The surface this binder covers is a long, mostly helical face of a WXG100 family type VII secretion target from Actinocatenispora. Leucines, valines and isoleucines run down its middle, with aromatic side chains toward both ends, and the binder lays two helices along it. Nothing here has been made or tested: structures and binding effects alike are computed.

Target: MSRMEIDTRAVRRYAPGLGDVASDLADALSTLNEALDADGGAWGDDKYGQAFLKNYGKPAKSTAHSIKQVVHGIRQMRENLVTAADNYDQTEDANTFTT

Starting binder: EEEEEEEEEEIEEEIEEFAKEFSRILKILEEFEKINKKLLKEAEKDGDSKLAKAIKALLKKVNSAKERVEKMIKILS

In silico complex, binder last:
Amino acid sequence: MSRMEIDTRAVRRYAPGLGDVASDLADALSTLNEALDADGGAWGDDKYGQAFLKNYGKPAKSTAHSIKQVVHGIRQMRENLVTAADNYDQTEDANTFTT
Amino acid sequence: EEEEEEEEEEIEEEIEEFAKEFSRILKILEEFEKINKKLLKEAEKDGDSKLAKAIKALLKKVNSAKERVEKMIKILS
């Protein structure tokens, strides 16, 4: 059982939803930033930022950057997953198609 | 022969790396969710309706993202 089984149908079926939640996360972060924003993104110097630091032990701005990186990472991985599934299927189709 | 084996190994390694990255993302989302649930309660207690609504919307999207990421990890496993 050294062979990995990749369910490329499932990858293709569920990959678009990753893009949707990434976009929704980005929109929700913008909405939160607007609710906090007296001076253009106050994720560290307001009551939310202070409460965030108290409960999390890190500045809210640092966490906001991490979540923005999560949004970017999900989008990048969605693209890379679809490419990987395509490459895998093309290898399988080539072997089957010519016989 | 060597090229075919190398290509399959590279694809499998990529997929293993994707699963690791999704697991890292899931941990970040779980921590973010936990903190914002507590901050939501504080905003409601303070009567800050605009902030509470924004945090509720954020938590809904965080939960959806967690579910999608968990499912992708399972697919890639």

Swaps always refer to the binder, and the starting sequence serves as the working design until something beats it.

The first design pairs I11->V, in helix 1 against target Y88, with A65->L, in helix 2 against target V21 and L25. The predicted grip stays as it was. V11 adds target N87, while L65 trades target L25 for I74, so the contacts shift without an evident gain.

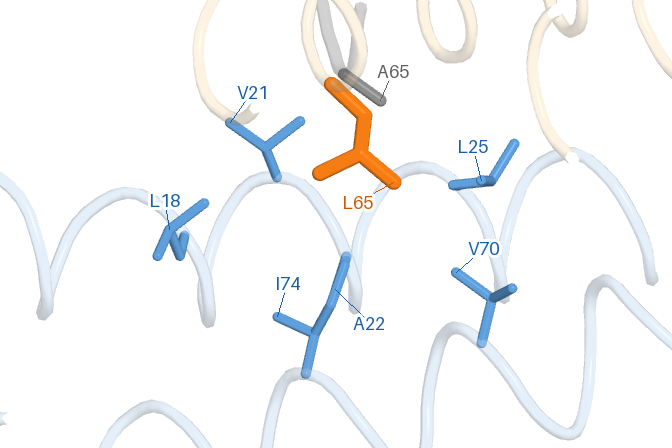
A65->L near target V21, L25 and I74, with the old side chain gray, the new one orange and the target blue. Here and below, any dashes link polar atoms that lie close in one sampled model; the text counts only contacts that most of the models share.

I75->K replaces an isoleucine near the end of helix 2 that rests on target A10, V11 and Y14. The prediction is a severe impairment. The binder no longer settles into a reliable position, plausibly because a charged lysine suits this greasy patch poorly.

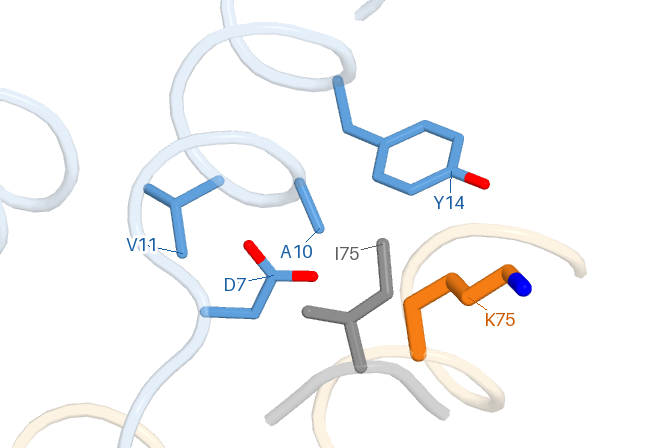
I75->K beside target A10, V11 and Y14.

E42, late in helix 1, has no lasting partner on the target. If E42->V were made, binding would probably be untouched. Valine reaches target F52, but binder F32 and I35 lose that ring, which may cancel the benefit.

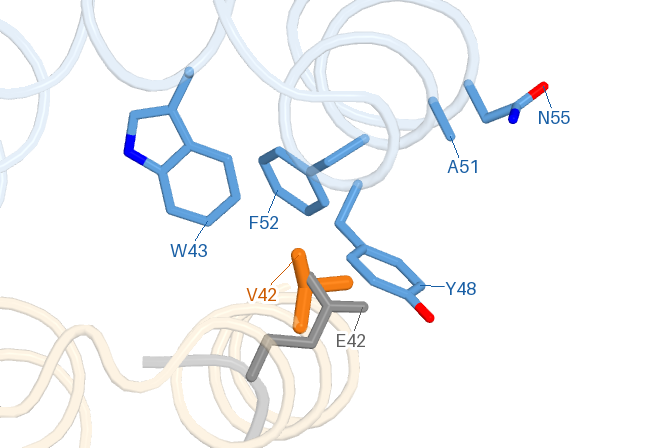
E42->V near target Y48, A51 and F52.

L29->Y changes a helix 1 leucine that grazes target L25 and V70, and E31->K removes a glutamate hydrogen-bonded to target Y56. In this model, the pair leaves the binder worse at binding. Y29 presses against target L25, V70 and I74, while K31 touches Y56 without the hydrogen bond. That loss could be responsible, as could a polar hydroxyl among hydrophobic neighbors.

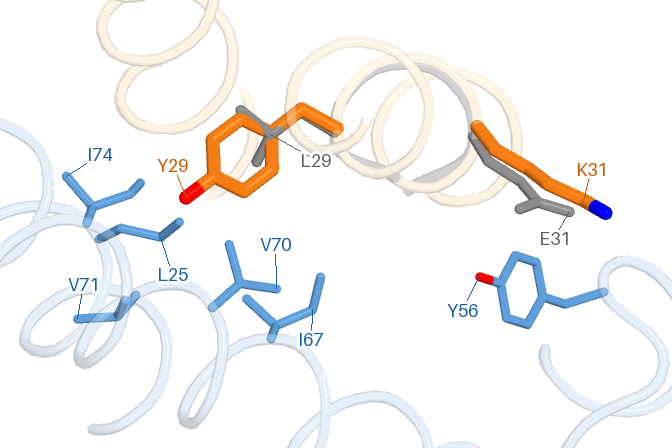
L29->Y and E31->K with target L25, Y56, V70 and I74.

L29->Y returns alongside E14->M, K50->R and A54->V. E14 and K50 only brush target A84 and A35, respectively, and A54 sits against target T31 and L32. The predicted grip loosens sharply. No dependable binding arrangement emerges. Both designs with Y29 suffer, which makes it a suspect, though it never appears alone.

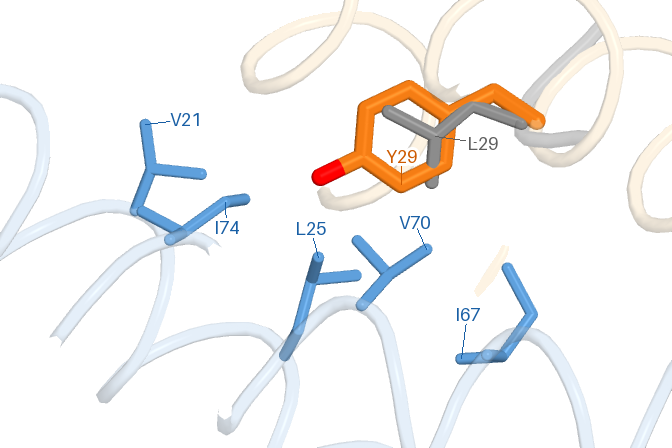
L29->Y among target L25, I67, V70 and I74.

Next come E14->A, F22->A, E31->D and A54->G, all toward smaller side chains. F22, midway along helix 1, lies on target L18, M77 and L81; the others touch target A84 (lightly), Y56, and T31 and L32, respectively. The prediction is a wash. Positions 22, 31 and 54 lose steady contact, but binder E4 and E7 find target T91, N95 and N87, perhaps compensating.

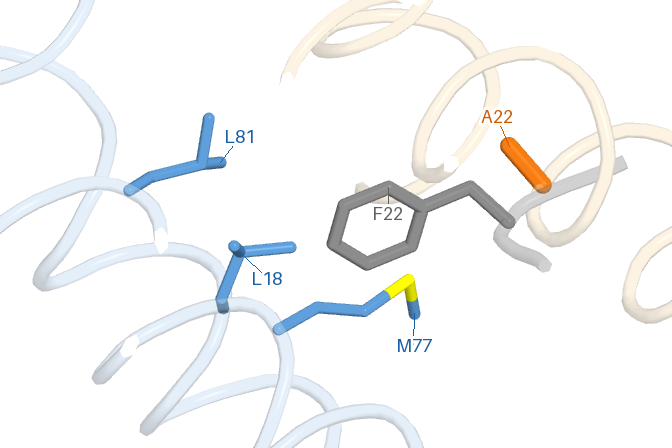
F22->A facing target L18, M77 and L81.

I15->V shortens a helix 1 residue lying on target M4 and I6, and F22->N puts an amide where the ring meets target L18, M77 and L81. With both, binding would probably be badly compromised. The model cannot place the binder with confidence. Since alanine was tolerated at 22, burying a polar group seems a likelier problem than losing the ring, although V15 may contribute.

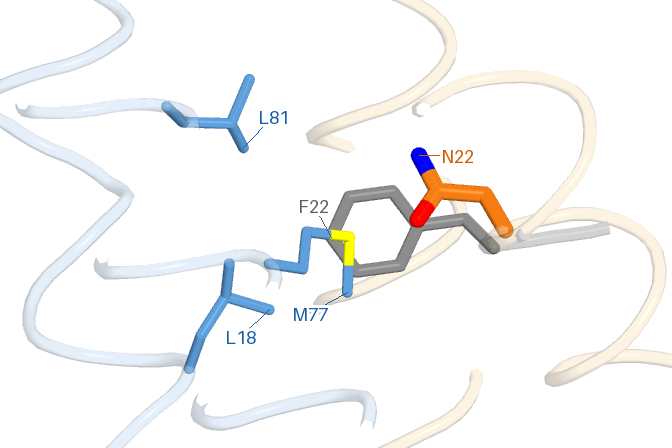
F22->N facing target L18, M77 and L81.

F22->I changes the same ring, now with V69->W at a helix 2 position that skims target L18 and I74. The modelled binder comes out worse at binding. I22 has no steady contact, while W69 spreads over target L18, V21 and I74. Binder I28 loses target V70, so the large indole may be nudging the helices out of place.

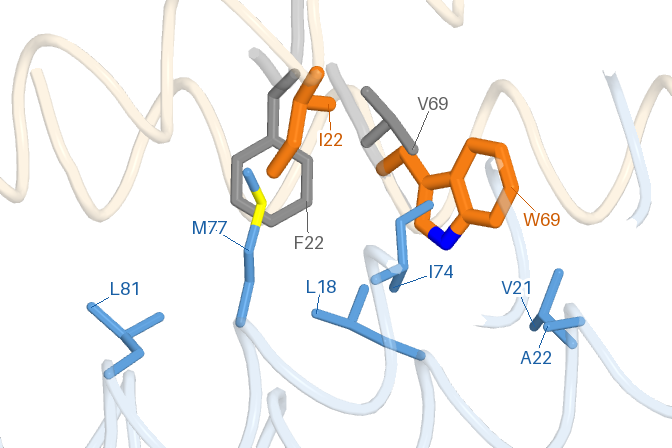
V69->W and F22->I around target L18, V21, I74 and M77.

A65->V slightly enlarges the alanine over target V21 and L25. The computed grip is unchanged. Valine keeps the same partners, and together with the earlier leucine, this suggests spare room but little reward for filling it.

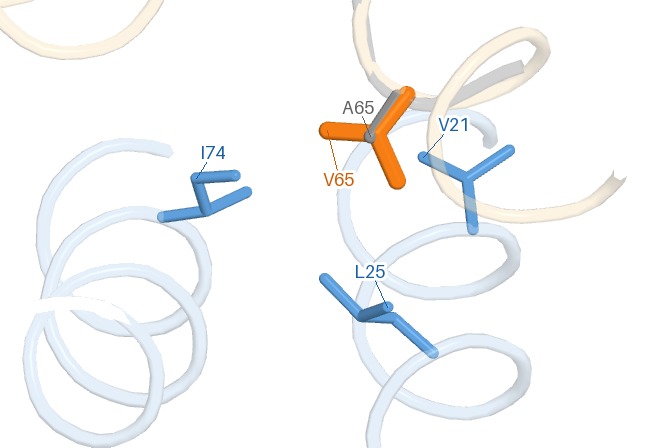
A65->V over target V21 and L25.

L51->E and I75->Q alter opposite ends of helix 2, where L51 touches target L36 and I75 touches target A10, V11 and Y14. A large impairment is probable. The binder finds no convincing placement. Both swaps make a hydrophobic contact polar, and the glutamine result echoes lysine at 75, though E51 could share the blame.

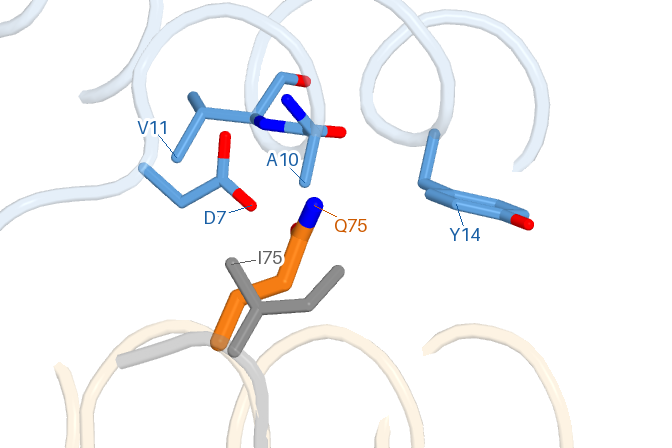
I75->Q, laid onto the earlier design's pose, beside target A10, V11 and Y14.

I11->V, against target Y88, now comes with F18->W, a helix 1 ring on target M77, N80 and L81. If both were made, binding would probably be unaffected. W18 extends to target A84 while V11 loses steady contact. The site seems able to hold a larger aromatic.

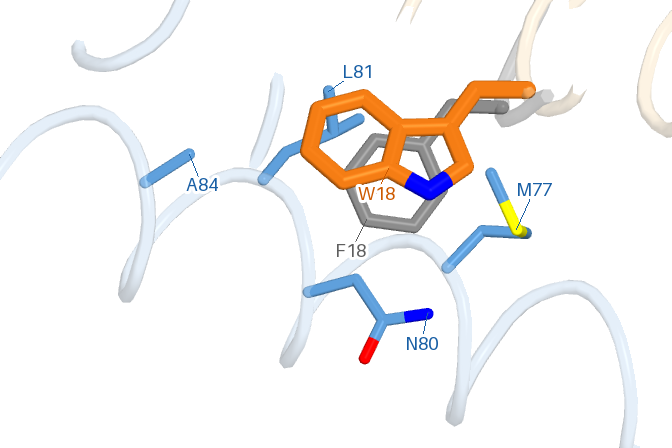
F18->W against target M77, N80, L81 and A84.

A57->N changes a helix 2 alanine that only just reaches target A28. In this model, it leaves the binder better at binding, and this becomes the working design. Asparagine is no more engaged with A28. Binder L51 picks up target W43, but the contacts offer no clear explanation for the gain.

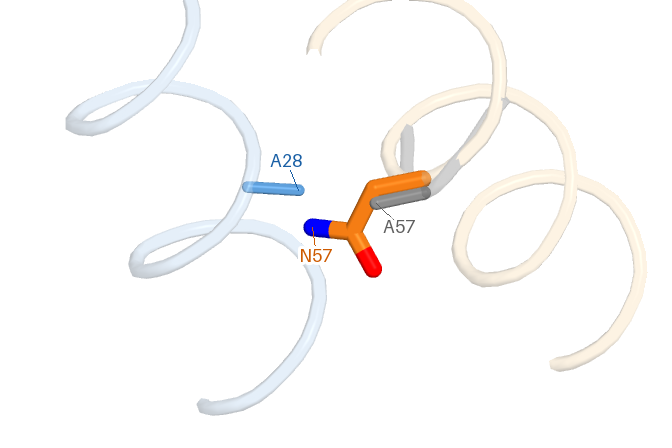
A57->N near target A28.

On that background come E8->Q, I11->P, K61->R and S64->M. E8 touches target Y88 and T91 and hydrogen-bonds to N95, and I11 meets target N87 and Y88. In helix 2, K61 forms a salt bridge with target D24, and S64 grazes target V21. The predicted grip loosens. Both the hydrogen bond and the salt bridge disappear, and proline tends to disrupt helices, so any of these could be the cause.

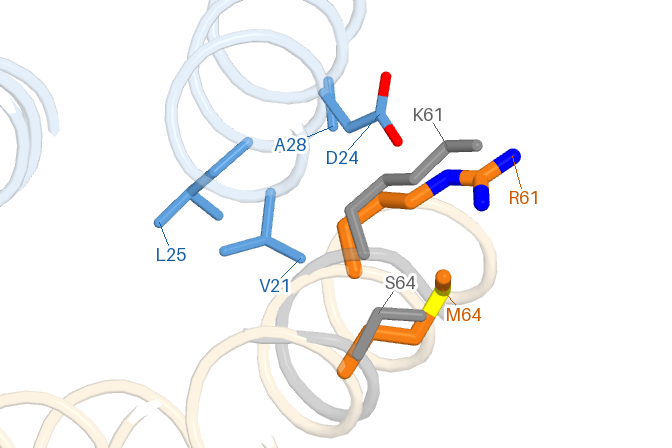
K61->R and S64->M near target V21, D24, L25 and A28.

The next design combines A43->M, L58->W, K61->V and M72->W. A43 has no steady partner, L58 lies on target A28 and L29, K61 pairs with target D24, and M72 nestles among target Y14, A15, L18 and L81. The prediction is a severe impairment. Both tryptophans reach further, W58 to target L25 and I67 and W72 to target V11, but V61 cannot form the salt bridge. The extra bulk may crowd the interface; touching more need not mean fitting better.

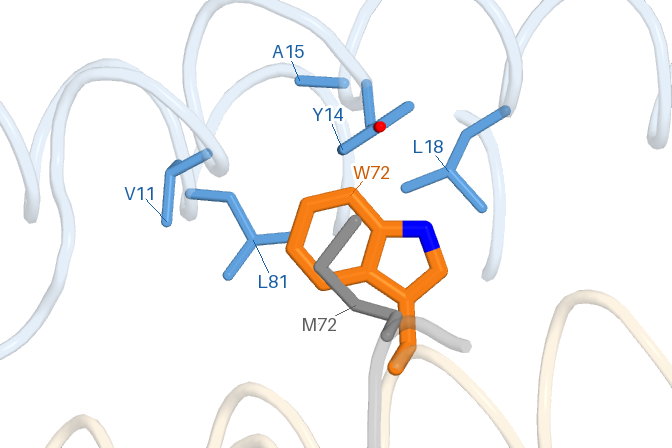
M72->W among target V11, Y14, A15, L18 and L81.

F32->W enlarges a helix 1 ring that contacts target L29, F52 and I67, and E42->A trims the unpartnered glutamate. With these swaps, binding would probably improve, and both join the working design. W32 keeps target L29 and I67 and exchanges F52 for A28 and T63, while A42 meets target Y56. The indole may fill the space between the target's helices better, though the two swaps cannot be separated.

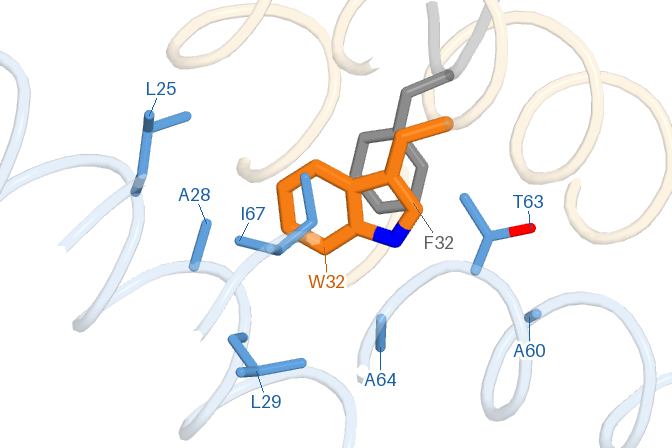
F32->W amid target A28, L29, T63 and I67.

E12->M replaces a helix 1 glutamate that now just brushes target R3, M4 and Y88. The modelled binder appears no better or worse at binding. Methionine lands on target I6, in a terminal loop that may be too mobile to reward it.

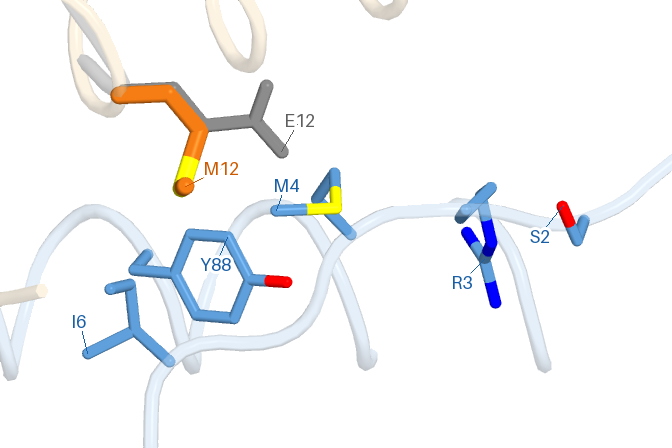
E12->M near target R3, M4, I6 and Y88.

L51->N alters the leucine touching target L36. The predicted grip is weakened. Asparagine contacts target W43 instead. This time the swap stands alone, and like the earlier glutamate it suggests that a polar group is a poor substitute here.

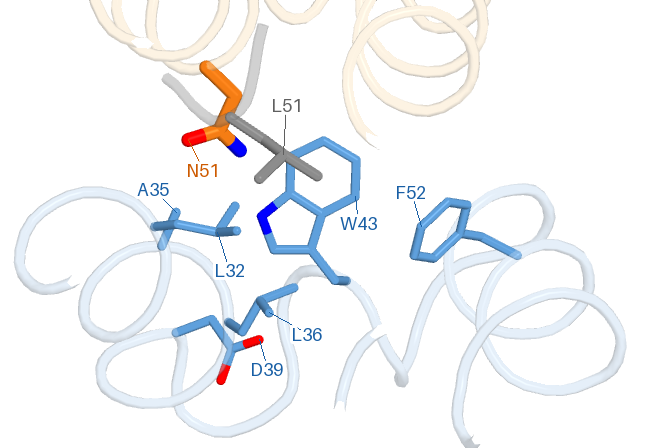
L51->N near target A35, L36 and W43.

F18->Y, L39->M, D48->H and L58->V arrive together. F18 rests on target M77, N80 and L81, L39 on target Y56, and L58 on target A28 and L32. D48, in the binder's connecting loop, sits close to the like-charged target D39. The result is a probable improvement, and the whole set enters the working design. Y18 and V58 keep the same partners, M39 adds target F52 and A60, and H48 lies against target W43. Relief of the charge repulsion and methionine's longer reach are both plausible reasons.

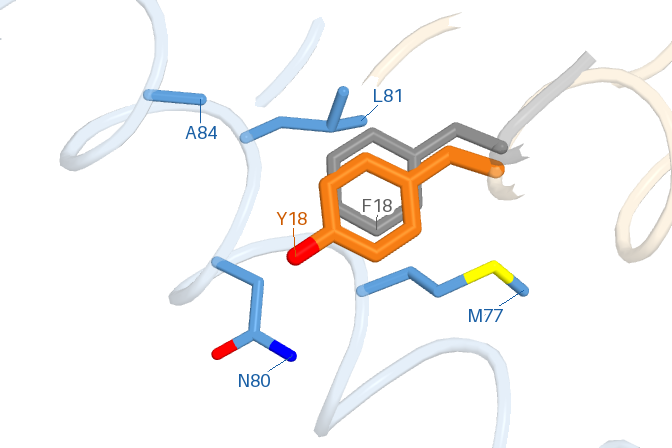
F18->Y against target M77, N80 and L81.

M39->L restores leucine at the position touching target F52, Y56 and A60, while A42->F enlarges an alanine now beside target F52. Binding would probably be unchanged. L39 gives up target A60, and F42 finds no new partner. This hints that methionine was not essential to the previous gain, unless F42 makes up for its loss.

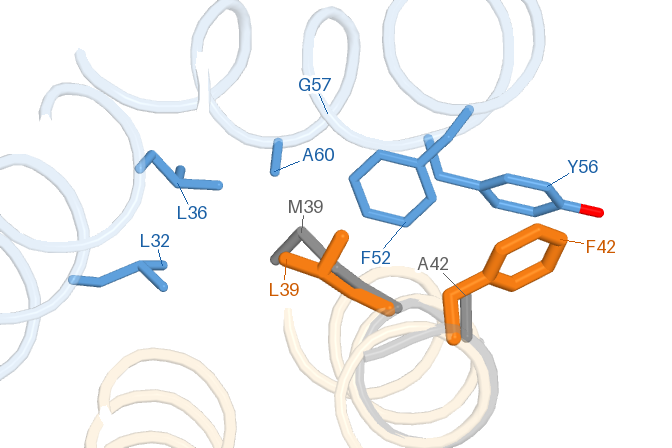
M39->L and A42->F near target F52, Y56 and A60.

The best design overall carries A57->N, then F32->W and E42->A, then F18->Y, L39->M, D48->H and L58->V. It is predicted to bind far better than the starting binder, with a confidently modelled interface.

Final binder: EEEEEEEEEEIEEEIEEYAKEFSRILKILEEWEKINKKMLKAAEKDGHSKLAKAIKNVLKKVNSAKERVEKMIKILS

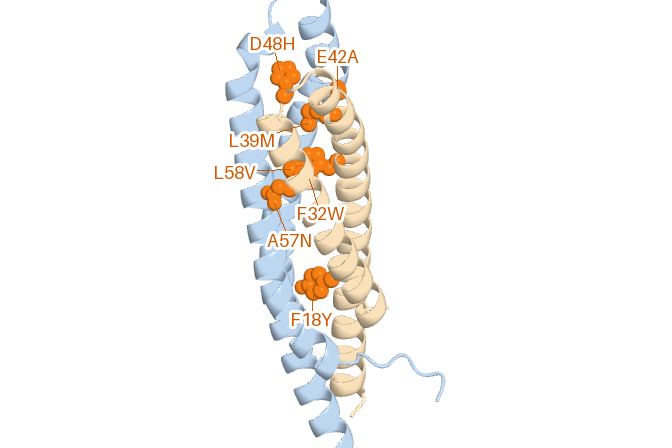
The whole final complex, with the target pale blue, the binder pale orange and side chains that differ from the start as orange spheres.

For this target, the predictions favor a continuous hydrophobic stripe across both binder helices. The clearest preferences are isoleucine at binder position 75, against target A10, V11 and Y14, and leucine at 51, against target L36 and W43. The best design also places an aromatic at 18 over target M77 and L81, tryptophan at 32 between target L29 and I67, and methionine at 39 by target F52 and Y56, where leucine also serves. Around the edges, it keeps binder E8 hydrogen-bonded to target N95 and K61 paired with target D24, and has histidine rather than an acid near target D39. Binder positions 12, 42 and 65 look permissive.

The predictions argue against polar side chains at binder positions 51 and 75, and possibly 22. They also caution against tyrosine at 29 and tryptophan at 58, 69 or 72, although each of those appeared only alongside other swaps.